Shaping a minibinder to a hydrophobic helical surface

The chemical problem at this site was how to cover a stretch of largely hydrophobic helical surface while satisfying the polar groups around it. Methionine, leucine and isoleucine side chains offered plenty to bury, but histidines, an arginine and a glutamate lay close by, and such groups are costly to take out of water without a partner. The target was the cellobiose-specific IIA component of a phosphotransferase system from the Terrabacteria group.

The target sequence was: MIENEDMFEEENELIPVAMQIILHAGSGRTKAQEAIKHAKANDFEAAKQCLKEAKDNIVLAHKSQTTVIQNEAAGKSYEPCLLFTHAQDHLMTISSEVNLTRDLVDLFEIVMNK

The starting design, a 71-residue minibinder that met the target with its second and third helices, was: GAEAKIQQVEQLADQAEREGSENEKYFRAMVRFLRQYRAESGLSDDEMENVADQKLEVAQSMKADEDAANQ

Predicted structure:
């Protein structure tokens, strides 16, 4: 995080936040994809562990922007940052994907265990 | 690998520069982040490729939104 702040101070203070959101959301997506692979292999213990890790990463992505939200509520004005807006959209899309993957794994488990 | 994905983001930055797009600064920042993160993170090439893929996907989405707005 500190290296990200040093790299981007000249451009927009929201850029490092956006980079962390995308990083953590992406990690969550990767874990959800791994969960599906485990479910297809009938390994639901591993699938559920991957889903827990996916959710933890989604939480970290949301936490990356918490200070921004709190500072705006306290009256701080941020310069517009298109990347930050797209990072938030990316996070919401991936969060929905992770939630759907959880439902899919649950359905697979029911079907395969009859 | 990771370098191929980083170069694709850089190509988007180069195109944004030629077009005068505000996105250039964001795509350049993405390339700087990816190269620094690769150097510091200790990730394997496959892991780093996944990180780069996520940035590339966001960059491509930003380009697509810009193209739609300019039609």
């Amino acid at each position: 995080m500190i290296e990200n702040e040093d790299m981007f101070e000249e451009e927009n203070e929201l850029i490092p936040v956006a980079m962390q959101i995308i990083l953590h959301a992406g990690s969550g997506r990767t874990k959800a994809q791994e969960a599906i692979k485990h479910a297809k292999a009938n390994d639901f213990e591993a699938a559920k562990q991957c889903l827990k890790e996916a959710k933890d990463n989604i939480v970290l992505a949301h936490k990356s922007q918490t200070t921004v939200i709190q500072n705006e509520a306290a009256g701080k004005s941020y310069e517009p940052c298109l990347l930050f807006t797209h990072a938030q959209d990316h996070l919401m899309t991936i969060s929905s994907e992770v939630n759907l993957t959880r439902d899919l794994v649950d359905l697979f488990e029911i079907v395969m265990n009859k | 690998g990771a370098e191929a994905k980083i170069q694709q983001v850089e190509q988007l930055a180069d195109q944004a520069e030629r077009e005068g797009s505000e996105n250039e600064k964001y795509f350049r920042a993405m390339v700087r982040f990816l190269r620094q993160y690769r150097a510091e993170s200790g990730l394997s090439d496959d892991e780093m490729e996944n990180v780069a893929d996520q940035k590339l996907e966001v960059a491509q989405s930003m380009k697509a939104d810009e193209d739609a707005a300019n039609q």

Every structure and every verdict on binding here came from computation, not from experiment. Each mutant was made from the best design so far, the incumbent, and compared with it.

The first mutant carried D65->S in the binder's third helix, where the aspartate formed a hydrogen bond with target H86. In terms of predicted binding, the substitution was a large step backward from the incumbent. The mutant could not be placed reliably on the target. Serine is shorter and uncharged, so it may have been unable to sustain the bond to the histidine.

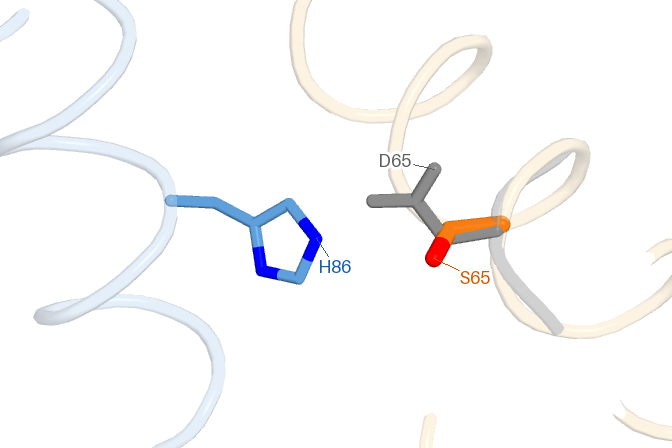
The D65->S substitution beside target H86, with the old side chain in gray, the new one in orange and the target in blue. Here and below, any dashes link polar atoms that lie close in one sampled model; the text goes by what most predictions agree on, which may be fewer bonds.

Next came Q54->N on the same helix, where the glutamine lay against target G26 and hydrogen-bonded to target H90. When introduced into this binder, it was predicted to impair binding, and the position of the mutant became uncertain. Asparagine keeps the amide but holds it one carbon closer to the backbone, perhaps too short a reach in this version of the binder.

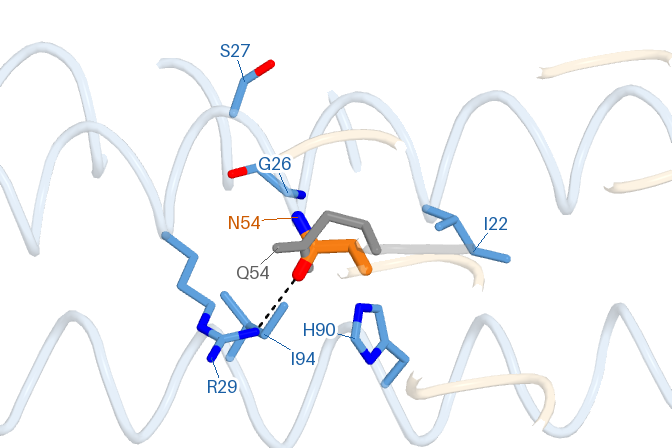
Q54->N among target I22, G26, S27, R29, H90 and I94.

S61->D changed a third-helix serine that only grazed target H86. Following this substitution, modelled binding was enhanced, and the mutant became the incumbent. The aspartate also did no more than graze the histidine, so the contacts did not explain the gain.

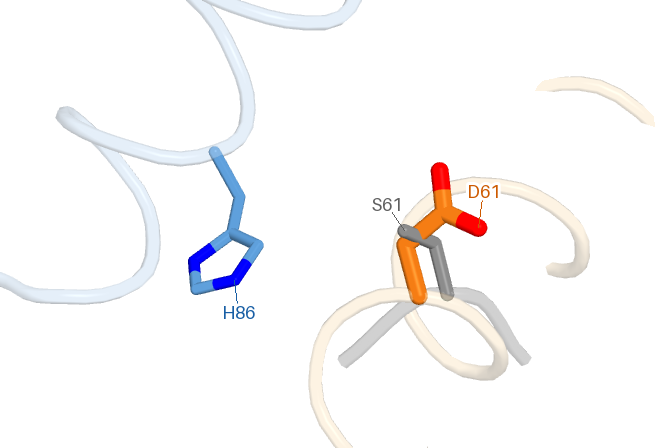
S61->D next to target H86.

On the binder's second helix, A29->G removed a methyl group that lightly touched target I15 and M19. By the prediction, this strongly disfavored complex formation, and no dependable arrangement of the two proteins emerged. Glycine makes a backbone more flexible and tends to destabilize helices, so the alanine may have mattered more for holding the helix in shape than for what it touched.

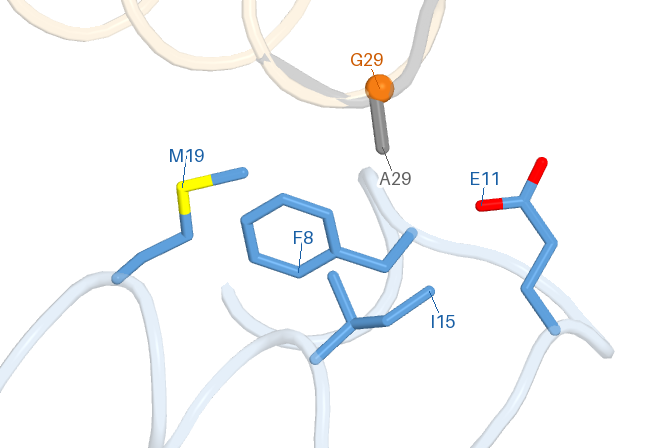
A29->G overlaid on the earlier complex, with target F8, E11, I15 and M19.

V51->M lengthened a third-helix side chain that rested on target L23. In this mutant, computed recognition of the target was much poorer. The methionine still met L23, and new contacts even appeared, between binder A29 and target F8 and from binder Y37 and E40 to target I2. These gave no clear reason for the loss, but they showed that additional contacts need not make a better design.

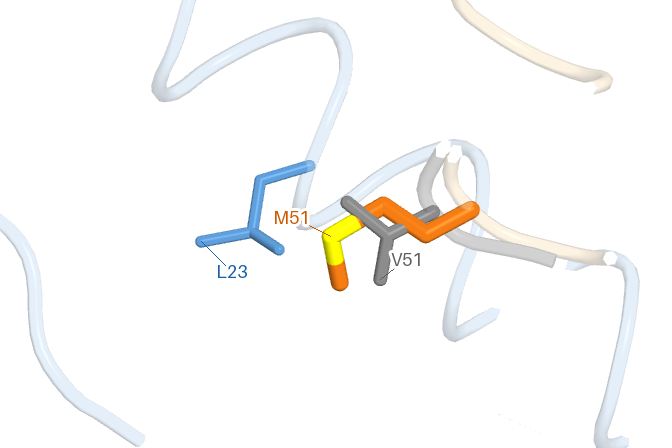
V51->M beside target L23.

Target L23 was also the partner of Y37 on the binder's second helix, and Y37->S exchanged that aromatic residue for a small polar one. For predicted binding, this was a long step back from the incumbent. The model no longer settled on a trustworthy complex. Serine kept a hydroxyl group but presumably had too little nonpolar surface to cover the leucine.

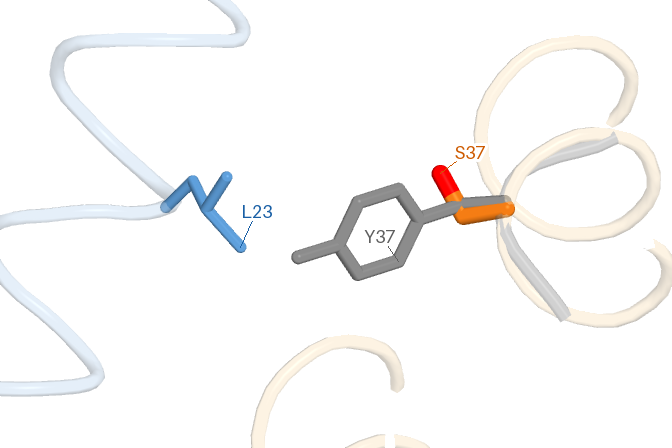
Y37->S overlaid on the earlier complex, with target L23.

Y37->M put a flexible, nonpolar chain in place of the same ring on target L23. Introduced into the incumbent, it impaired modelled binding, although less severely than serine had. Methionine preserved the contact with the leucine, but it probably made a poorer cover than the broad, rigid face of tyrosine.

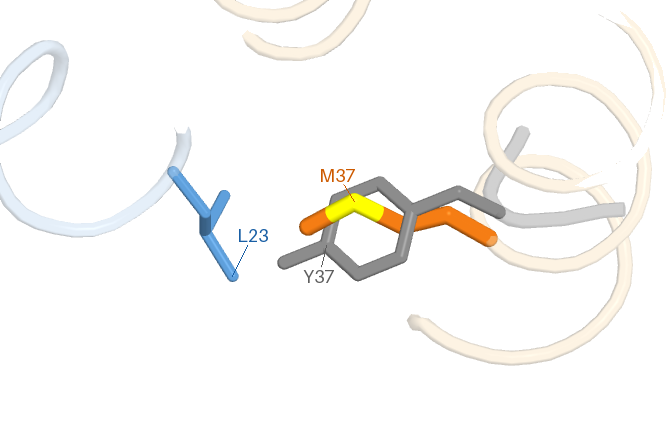
Y37->M next to target L23.

Y37->A reduced that tyrosine, the neighbor of target L23, to a methyl side chain. Following the substitution, predicted binding was sharply reduced, and the binder's placement was again unreliable. Since alanine suits helices well, lost bulk was a likelier cause than a weakened helix. Taken together, the substitutions here suggested a need for a large hydrophobic surface, and tyrosine stayed.

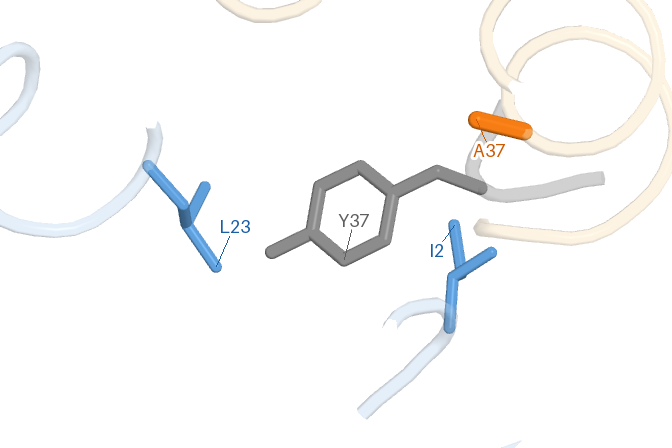
Y37->A with target I2 and L23.

M30->I altered a second-helix methionine that lay against target M19. The calculation indicated that it likely favored complex formation, and it was carried forward along with D61. Isoleucine kept the contact with M19, while neighboring binder A29 now met target F8. A compact, branched side chain may have let the helix sit more snugly, with less flexibility to give up on binding.

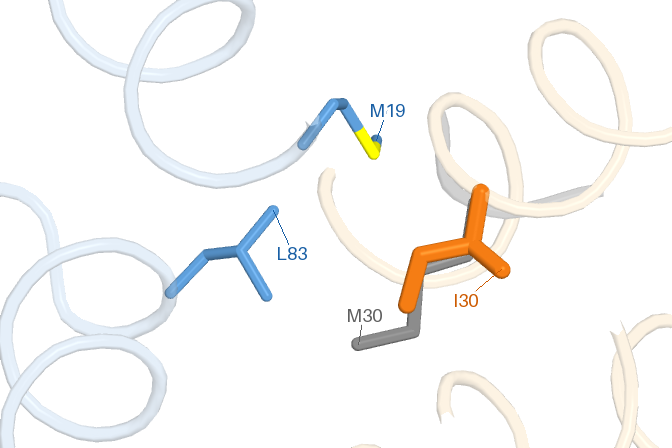
M30->I with target M19 and L83.

Earlier in the second helix, N23->L replaced an asparagine that just brushed target L82. In this mutant, predicted recognition of the target was intact but no better, so the incumbent stood. Leucine made equally faint contact, which suggested that the position was too peripheral for added hydrophobicity to count.

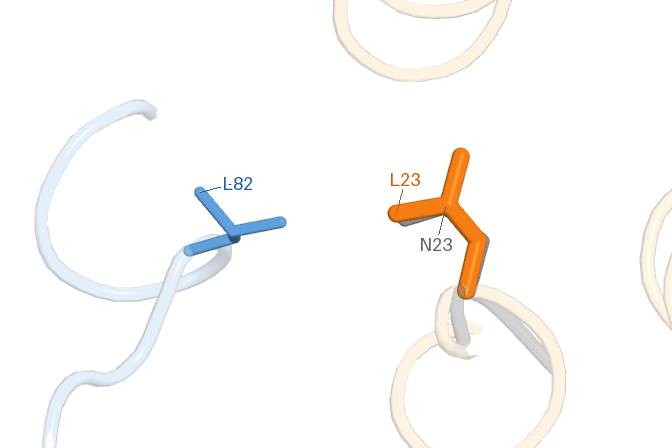
N23->L near target L82.

Y26->F removed the hydroxyl from a second-helix tyrosine that nestled among target I15, C81, L82 and L83 and hydrogen-bonded to the backbone of L82. In terms of computed binding, it was a major setback. No convincing bound arrangement was found. Phenylalanine retains the ring but cannot form a side-chain hydrogen bond of that kind, so the bond probably helped anchor the ring beside the target's loop.

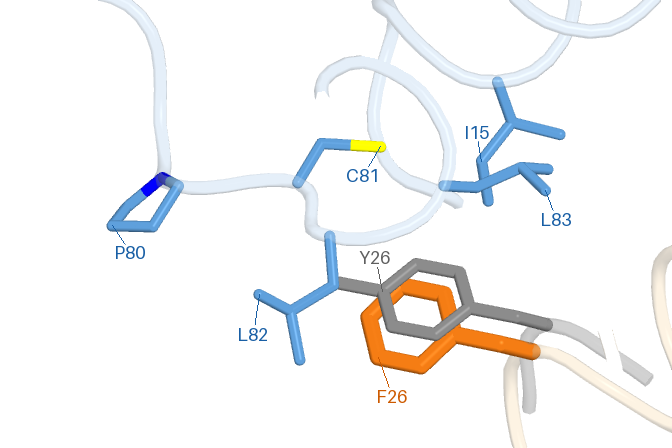
Y26->F overlaid on the earlier complex, among target I15, P80, C81, L82 and L83.

Back on the third helix, K55->F replaced a lysine that lay across target M19 and I22 and, in the incumbent, hydrogen-bonded to the backbone of M19. When introduced into this binder, it greatly improved predicted binding, and F55 joined I30 and D61 in the new incumbent. The ring gave up the hydrogen bond, kept the contacts with M19 and I22, and extended to target L23. This greasy patch probably suited an aromatic ring better than a charged chain that had to shed water to lie there.

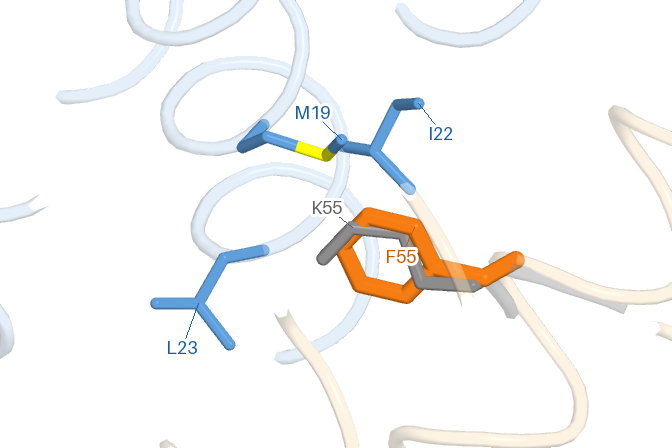
K55->F with target M19, I22 and L23.

F33->L changed a second-helix ring that by then touched target N4, F8 and M19. Following this substitution, expected binding fell steeply. Leucine reached only M19, and elsewhere binder I30 lost its contact with target L83, as did binder V51 with target L23. The ring seemed to bridge separate parts of the target, supporting the surrounding fit in a way that leucine could not.

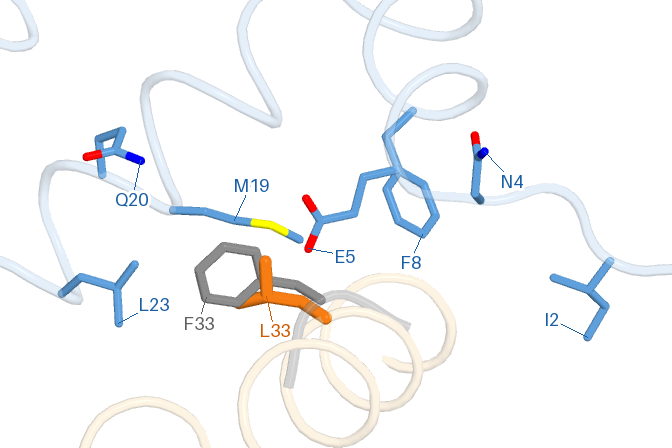
F33->L among target I2, N4, E5, F8, M19, Q20 and L23.

D61->T returned to the third-helix aspartate at the fringe of target H86. According to the model, it likely left complex formation unaffected, and aspartate was retained. Threonine touched the histidine just as lightly. Because a neutral residue did about as well, the earlier gain over serine could not simply be credited to negative charge.

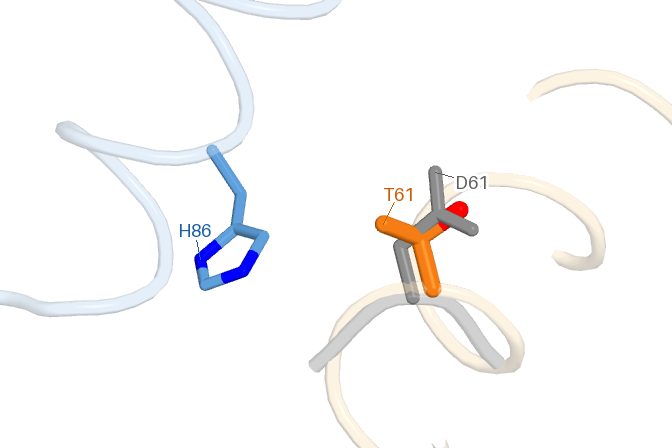
D61->T beside target H86.

Q54->N was then made in the current incumbent, whose glutamine sat on target G26 and hydrogen-bonded to target R29 and H90. In this mutant, modelled recognition was essentially intact, and glutamine was kept. Asparagine held on to G26 and R29 but lost H90, while binder R32 gained a contact with target M7. The same substitution had been unfavorable earlier, so the intervening changes may have made the interface less dependent on the bond to H90.

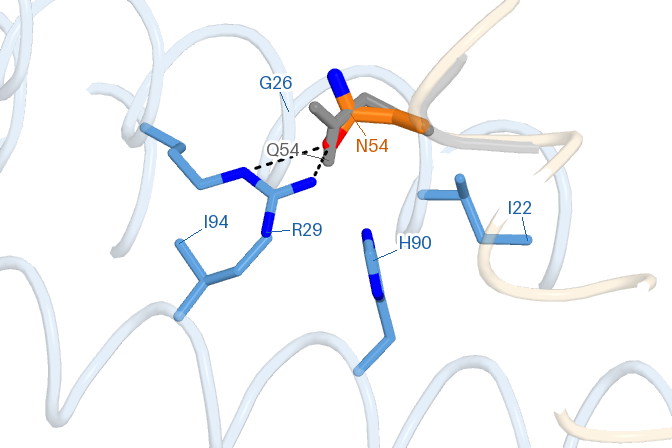
Q54->N with target I22, G26, R29, H90 and I94.

R32->L replaced the second-helix arginine that formed a salt bridge with target E11. In terms of predicted binding, it was neither a gain nor a loss, and it was not adopted. Leucine settled against target F8, and binder K25 took over the salt bridge, lying alongside E11. Together, those new contacts plausibly made up for the arginine.

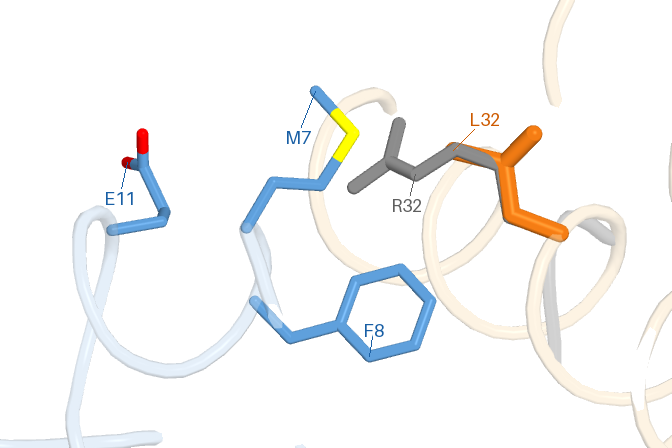
R32->L with target M7, F8 and E11.

Q36->Y placed a ring where a second-helix glutamine touched target M7. Introduced into this binder, it had no appreciable effect on computed binding, and the incumbent remained. Tyrosine met the same methionine and found no new partner, so its extra bulk apparently added little.

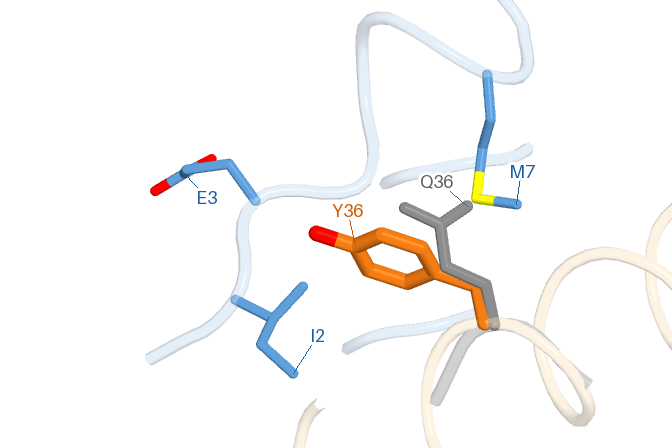
Q36->Y near target I2, E3 and M7.

The best design overall therefore carried M30->I, K55->F and S61->D. Its complex was modelled with confidence, and it was predicted to bind far better than the starting design.

Its sequence was: GAEAKIQQVEQLADQAEREGSENEKYFRAIVRFLRQYRAESGLSDDEMENVADQFLEVAQDMKADEDAANQ

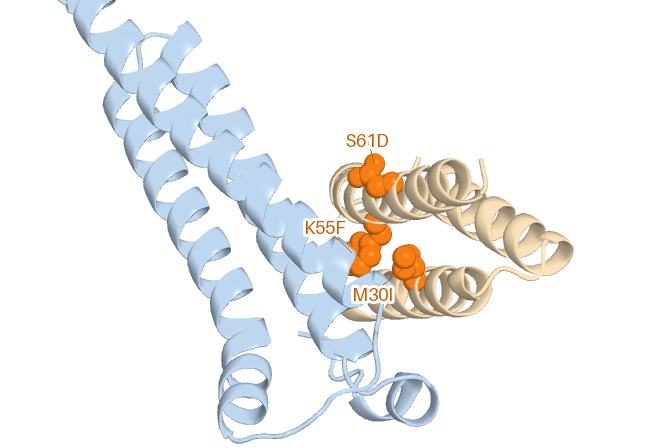
The whole final complex, with the target in pale blue, the binder in pale orange and the side chains that differ from the start as orange spheres.

What the predictions favored against this target was broad hydrophobic cover for its M19, I22 and L23, supplied largely by aromatic rings. On the binder, F55 spanned that patch, F33 linked target M19 to F8, and Y37 covered target L23. Compact, branched side chains did better than methionine at binder positions 30 and 51. Binder position 26 called for tyrosine, apparently for its hydrogen bond to the backbone of target L82 as well as its ring. Binder V58 and M62 extended the nonpolar contact, and binder E57 paired with target R29, although none of these was varied.

Among the binder's polar positions, the predictions favored aspartate at 65, facing target H86, and aspartate or threonine at 61. Glutamine was the safer choice at 54, while 23, 32 and 36 each tolerated the substitution tried. The changes to avoid in the binder were trading the rings at 33 and 37 for smaller side chains, removing the hydroxyl at 26, shortening 65 to serine, lengthening 51 to methionine, and putting glycine into the helix at 29.